The target is barrier-to-autointegration factor from a ray-finned fish (Actinopterygii): MSTTSRKYATFVSEPMLNKSVRAVPGVGDVLGRRLETRQHSQATNLLGVYLQTGRNQNKFCHWMNENCGANRQQASRSFKAMSEWSDQNL

The starting binder is a nanobody, numbered sequentially along its chain: EVQLQASGGGFVQPGGSLRLSCAASGYIGSTKVIGWFRQAPGKEREFVSAIINLQGTFTYYADSVKGRFTISRDNSKNTVYLQMNSLRAEDTATYYCAPKLGLGILDSEEGYGYWGQGTQVTVSS

Structure prediction before any mutation:
Amino acid sequence: MSTTSRKYATFVSEPMLNKSVRAVPGVGDVLGRRLETRQHSQATNLLGVYLQTGRNQNKFCHWMNENCGANRQQASRSFKAMSEWSDQNL
Amino acid sequence: EVQLQASGGGFVQPGGSLRLSCAASGYIGSTKVIGWFRQAPGKEREFVSAIINLQGTFTYYADSVKGRFTISRDNSKNTVYLQMNSLRAEDTATYYCAPKLGLGILDSEEGYGYWGQGTQVTVSS
Repeated sequence: MSTTSRKYATFVSEPMLNKSVRAVPGVGDVLGRRLETRQHSQATNLLGVYLQTGRNQNKFCHWMNENCGANRQQASRSFKAMSEWSDQNL
Repeated sequence: EVQLQASGGGFVQPGGSLRLSCAASGYIGSTKVIGWFRQAPGKEREFVSAIINLQGTFTYYADSVKGRFTISRDNSKNTVYLQMNSLRAEDTATYYCAPKLGLGILDSEEGYGYWGQGTQVTVSS
């Protein structure tokens, strides 16, 4: 098991407040840096995207690809984490 | 606990606008999610919009109203608003607002409480 699996479990089980966007599963150093330059430095900024794209995986993944170059696997992981966190906390 | 009361409904022609108000009986600043739902005669209650207070304000809309409706919050007046523009006949319904109190998906009525009387919106030519 990789640190990615622990990252996912940690993210969905903890409060999102004050977490870096780099704490979001699927977002490592490269994607995180790109998101930071686009005013999306906080995990809650990606929660905003998740909501704005209608909680729709295809639309969310498209946004991630267009705005930070995420591939489908990376974006889907971020989507699933946001969905699970949202269902448990909102 | 917070109790919410919807008001501001009325009769309007297609293409018109209305602003609904959702007034709280208590402080709403600690309420994380407040949602608007609507129910047309003979239909199930359906989600319209939600406003989320979490490190900032986030909004979420049903596809059928996105781009036409705007949800907002004024904590100084203890009120949530639903600005409805470009109204259509299919928007005719009783509109309800409610806080999310428990478990459930954001756009499902499960977990929302207090379904008071609502406010009637009628869009007809």

The site comprises a helical stretch of the target from Thr44 to Thr53, the loop after it, Leu17, and the C-terminal residues Trp85 to Leu90. In the starting complex, binder Phe58 and Tyr60 lie along the helix, and Leu54 and Gln55 meet target Trp85 and Leu17, respectively. Binder Lys32, Val33 and Lys100 gather around target Leu90, while binder Asp107 forms a salt bridge with target Arg55. Every structure and outcome described here is computed, and none is measured. Each variant is compared with its parent, the best design up to that point.

When T31I and L103K are made together, predicted binding goes up sharply. In CDR3, Leu103 has no steady contact, whereas Lys103 rests against target Gln88, and the neighboring binder Gly104 gains a backbone hydrogen bond to target Asp87. Position 31, in CDR1, makes no lasting contact as either residue. Lysine may suit this polar helix end better than leucine, although neither mutation is tested alone. Both are carried forward.

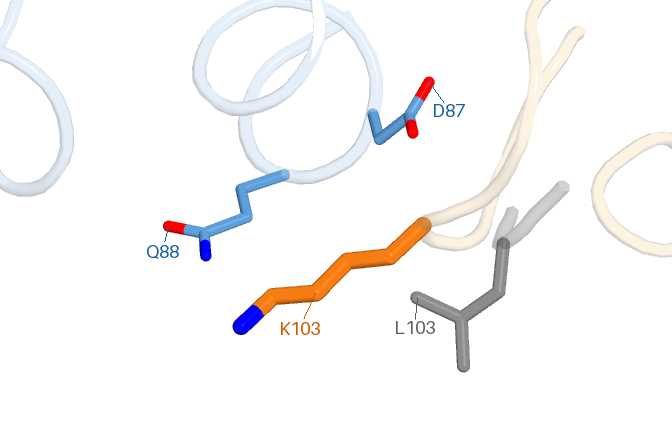
L103K beside target Asp87 and Gln88, with the old side chain in gray, the new one in orange and target residues in blue. Each close-up shows one of several predicted models, with close polar atoms joined by dashes; a bond that most other predictions lack is treated as absent in the text.

Should I105V and L106P be adopted, the target is expected to be held far more weakly. In the parent, these CDR3 residues only graze the target, Ile105 at Arg55 and Asp87, and Leu106 at Leu51. The variant has no reliably modelled pose. Such light contacts hardly explain the loss, but proline restricts the backbone and may distort the loop.

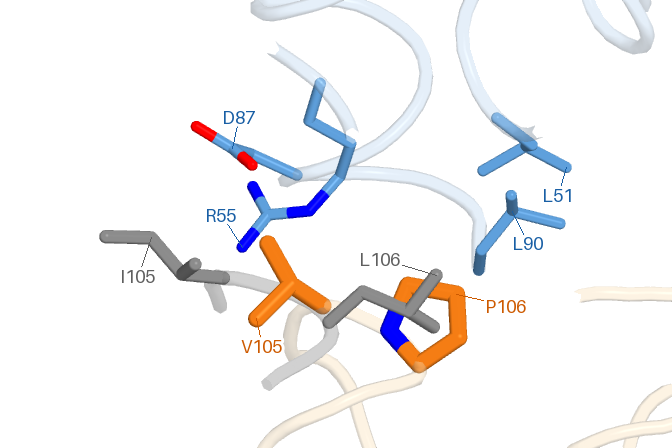
I105V and L106P with target Leu51, Arg55, Asp87 and Leu90.

At the same positions, I105F with L106D is unfavorable for predicted binding. Neither new side chain keeps a steady contact, and the binder shifts. Binder Phe47 now meets target Gln52, Tyr60 hydrogen-bonds to target His40, and Ile52 trades target Leu90 for Leu51. Meanwhile, binder Gln55 leaves target Leu17 and Phe58 leaves target Leu51. The new contacts apparently do not repay those lost.

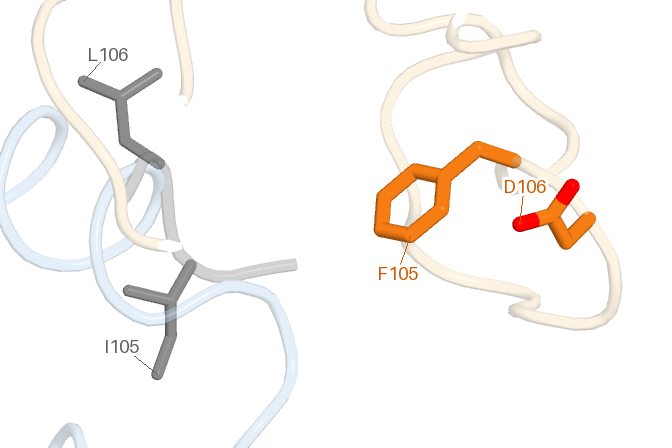
I105F and L106D, with the parent laid onto the variant's pose and no target residue near enough to be drawn.

With L54I and I105Y, computed binding comes out much weaker than for the parent. Leu54, in CDR2, sits against target Leu17 and Trp85, and the variant cannot be placed with confidence. Branching nearer the backbone may spoil that hydrophobic fit, or tyrosine may be too bulky at position 105.

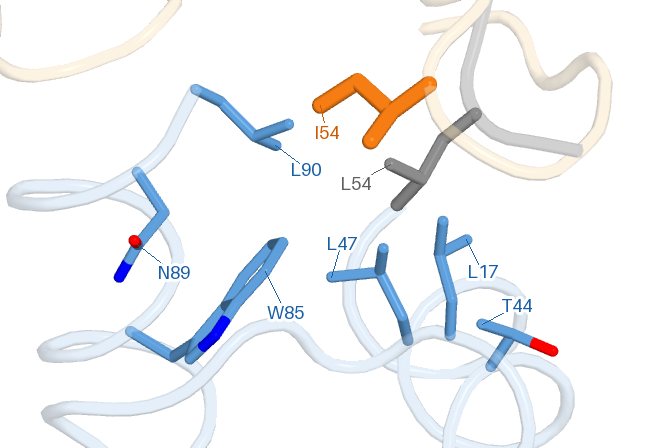
L54I laid onto the parent's pose, with target Leu17, Thr44, Leu47, Trp85, Asn89 and Leu90.

The combination of F58Y and G104E amounts to a large downgrade in predicted binding. The parent's Phe58, in CDR2, covers target Thr44, Gly48 and Leu51, while Gly104 bonds to the backbone of target Asp87. No dependable pose remains. An added hydroxyl may fit poorly against the helix, and glutamate both removes glycine's flexibility and brings a negative charge near an aspartate.

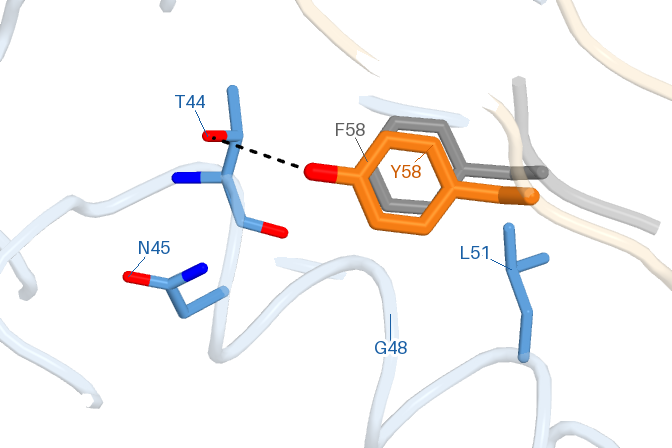
F58Y with target Thr44, Asn45, Gly48 and Leu51.

The pair I52V and K100R can be called a heavy loss for modelled binding. Arg100 preserves both the lysine's packing on target Leu90 and its hydrogen bond to that residue's backbone. Val52, however, only brushes target Leu51 and Leu90, whereas Ile52 packs against Leu90. Binder Tyr60 also loses target Leu51, although Lys103 gains a hydrogen bond to the target Gln88 backbone and Ile105 settles against target Arg55. Looser hydrophobic packing is a plausible cause, but the arginine cannot be excluded.

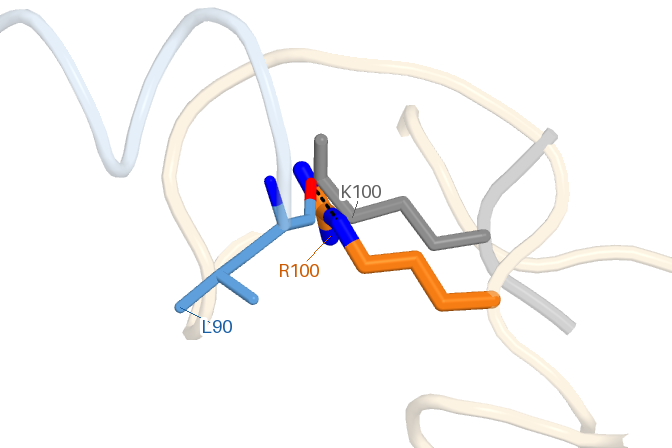
K100R with target Leu90.

If V33N and F58G are introduced, predicted binding falls steeply, and the position of the binder becomes uncertain. Asparagine puts a polar amide where Val33 touches target Leu90, and glycine removes the ring that covers the target helix. Either change could deprive the interface of hydrophobic contact.

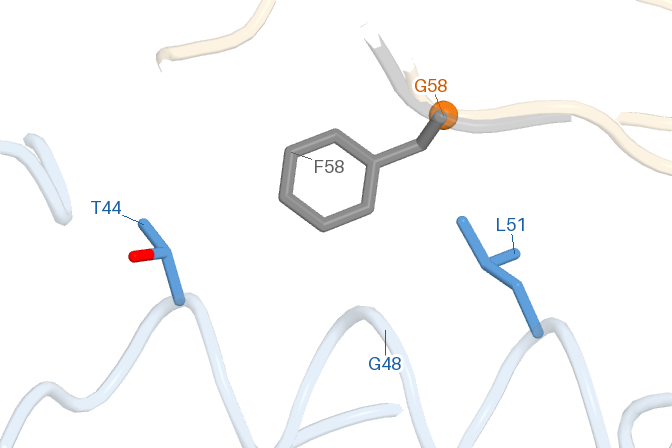
F58G laid onto the parent's pose, with target Thr44, Gly48 and Leu51.

Should those positions instead receive V33L and F58W, the computed hold on the target is far weaker. Both residues remain hydrophobic but grow, and no credible complex emerges. The spaces beside target Leu90 and over target Gly48 may not both accommodate extra bulk.

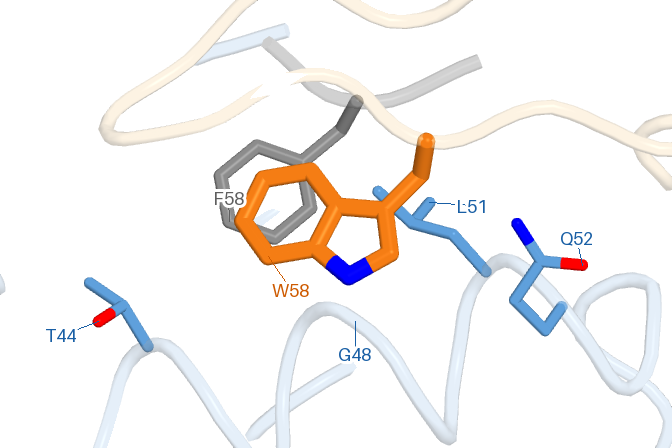
F58W with target Thr44, Gly48, Leu51 and Gln52.

On its own, F58V is strongly unfavorable for predicted binding and leaves the pose unresolved. This variant isolates position 58 and shows that hydrophobicity alone is insufficient there. A glycine in a helix leaves a shallow hollow that a flat ring can cover, and valine probably cannot span target Thr44, Gly48 and Leu51 as phenylalanine does.

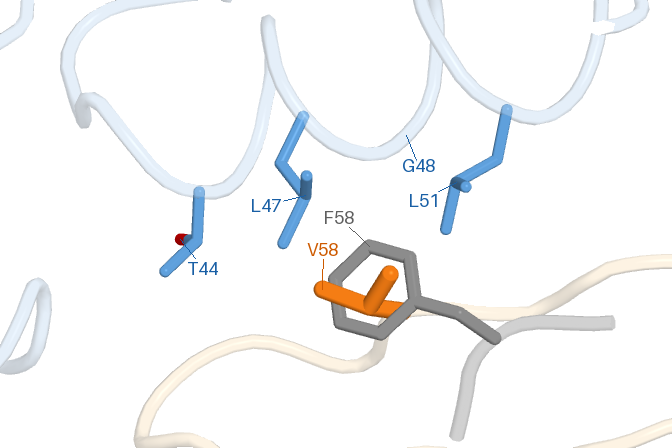
F58V with target Thr44, Leu47, Gly48 and Leu51.

With D107L, modelled binding comes out far below that of the parent, and no trustworthy pose is found. Leucine is close to aspartate in size but cannot form the salt bridge with target Arg55. Since this is the only mutation, the charge pair seems important for anchoring CDR3.

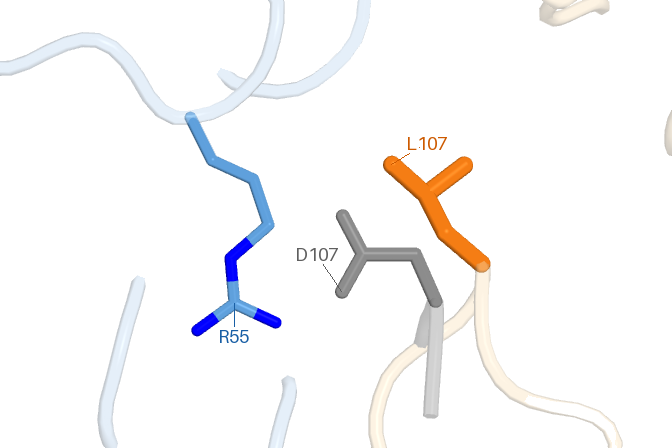
D107L with target Arg55.

Combining K103N with D107W represents a severe downgrade in expected binding, again without a settled pose. Tryptophan removes the charge facing target Arg55, and the shorter asparagine may not reach target Gln88 as Lys103 does. Losing the salt bridge could be explanation enough, so the effect of K103N remains unknown.

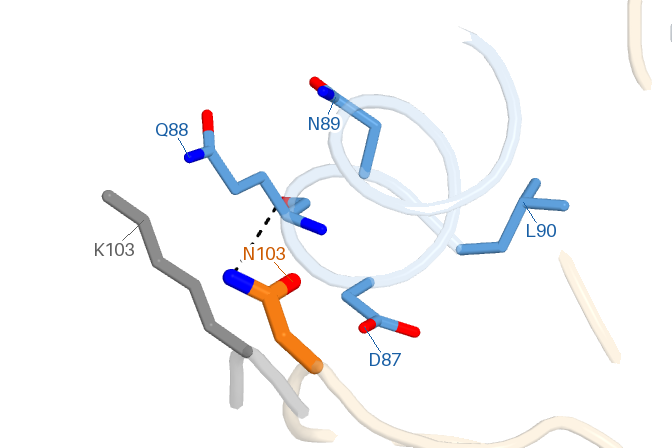
K103N with target Asp87, Gln88, Asn89 and Leu90.

The single mutation G56I counts as a clear gain for predicted binding. Gly56, in CDR2, has no steady contact, whereas Ile56 lies against target Leu17, and binder Phe58 now also reaches target Leu47. The isoleucine appears to extend the hydrophobic patch without displacing its central ring. This variant becomes the parent.

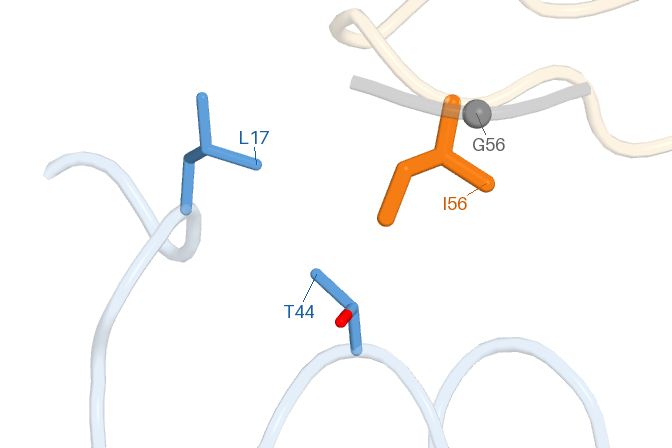
G56I with target Leu17 and Thr44.

When Q55G and E109A are added, computed binding goes up. Gly55 gives up the glutamine's contact with target Leu17, but binder Ile56 gains one with target Thr44. Position 109, in CDR3, has no persistent contact before or after. Glycine may let CDR2 seat the isoleucine better, though the benefit cannot be assigned to either mutation. Both are retained.

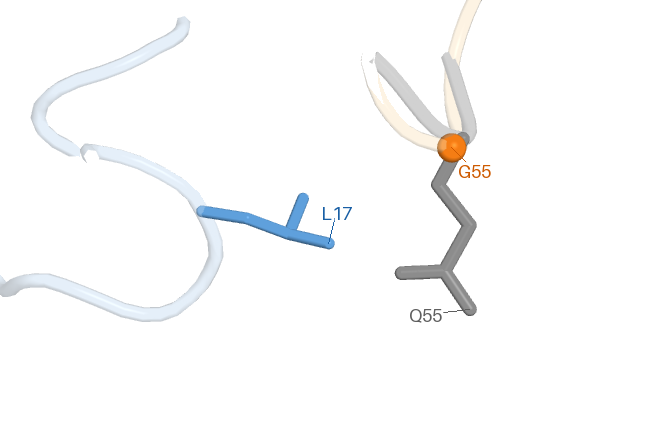
Q55G with target Leu17.

Should G104L and L106I be adopted, the target is predicted to be held more weakly. Leu104 loses the glycine's backbone hydrogen bond to target Asp87 and merely skims target Leu90. Ile106 exchanges faint contacts with target Leu51 and Ser86 for an equally faint one with target Arg55. As with G104E, a side chain at position 104 may disfavor the conformation that allows the hydrogen bond.

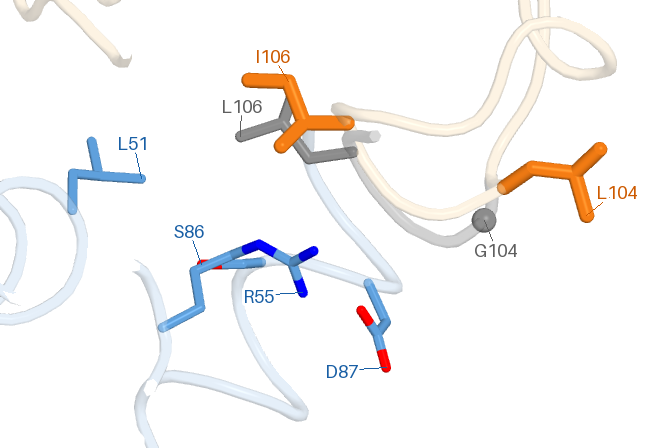
G104L and L106I with target Leu51, Arg55, Ser86 and Asp87.

Together, I52A and L54F are very unfavorable for modelled binding and yield no convincing pose. In the parent, both residues contact target Leu90, and Leu54 also meets target Trp85. Alanine probably leaves a gap, which a rigid ring at position 54 need not fill and may crowd against.

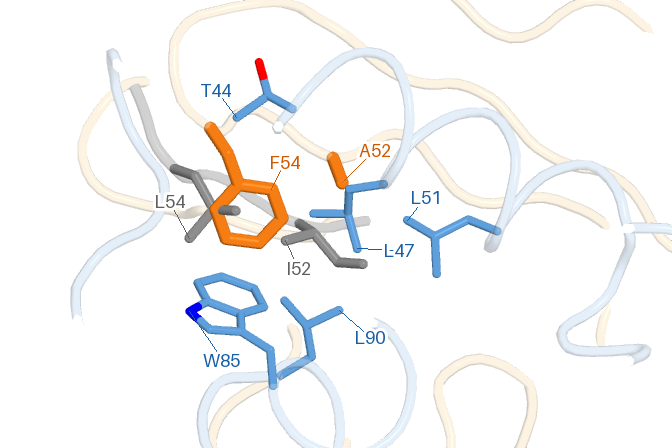
I52A and L54F with target Thr44, Leu47, Leu51, Trp85 and Leu90.

With I52M and F58Y, predicted binding comes out much weaker than for the parent, and the binder again lacks a well-defined placement. Flexible methionine replaces the branched residue on target Leu90, and tyrosine adds a hydroxyl to the ring covering target Thr44, Leu47, Gly48 and Leu51. Both variants containing Tyr58 fare badly, but each carries a second mutation.

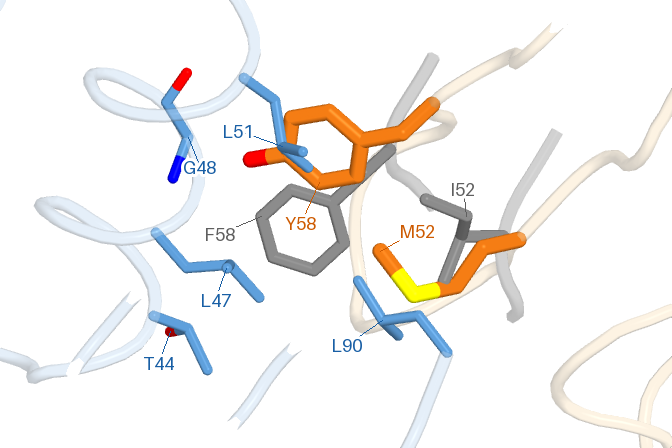
I52M and F58Y with target Thr44, Leu47, Gly48, Leu51 and Leu90.

The best design overall carries T31I, Q55G, G56I, L103K and E109A. It has a confidently modelled interface and is predicted to bind far better than the starting nanobody: EVQLQASGGGFVQPGGSLRLSCAASGYIGSIKVIGWFRQAPGKEREFVSAIINLGITFTYYADSVKGRFTISRDNSKNTVYLQMNSLRAEDTATYYCAPKLGKGILDSAEGYGYWGQGTQVTVSS

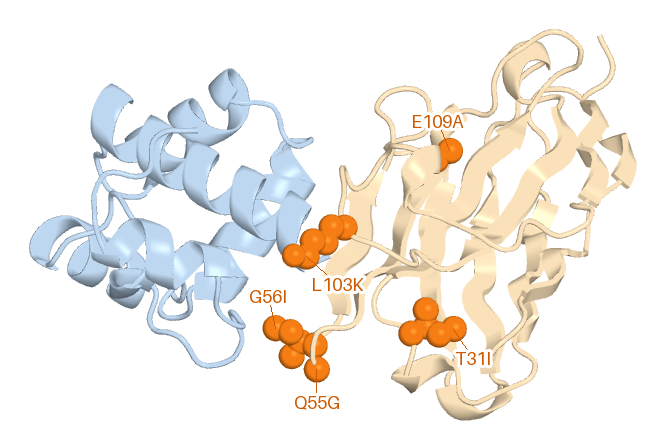
The final complex, with the target in pale blue, the binder in pale orange and side chains that differ from the start as orange spheres.

The predictions favor a closely fitted hydrophobic core. Binder Phe58 covers the target helix around Gly48, Tyr60 continues along target Leu51, Gly54 and Arg55, and Ile56 adds contact with target Leu17 and Thr44. Medium-sized aliphatic residues, Val33, Ile52 and Leu54, surround target Leu90, with Leu54 also meeting Trp85.

Around this core, the preferred design has polar anchors. Binder Asp107 pairs with target Arg55, Gly104 bonds to the backbone of target Asp87, and Lys103 lies against target Gln88. Binder Lys32, Lys66 and Lys100 hydrogen-bond to the target backbone at Asn89, Gln52 and Leu90, respectively.

The clearest changes to avoid are shrinking Phe58 and removing the charge of Asp107. Paired mutations also argue, less directly, against larger rings at position 58, reshaping the residues around target Leu90, and altering positions 104 to 106. The computed gains come in variants that create contacts from previously unengaged positions while preserving the core and its anchors.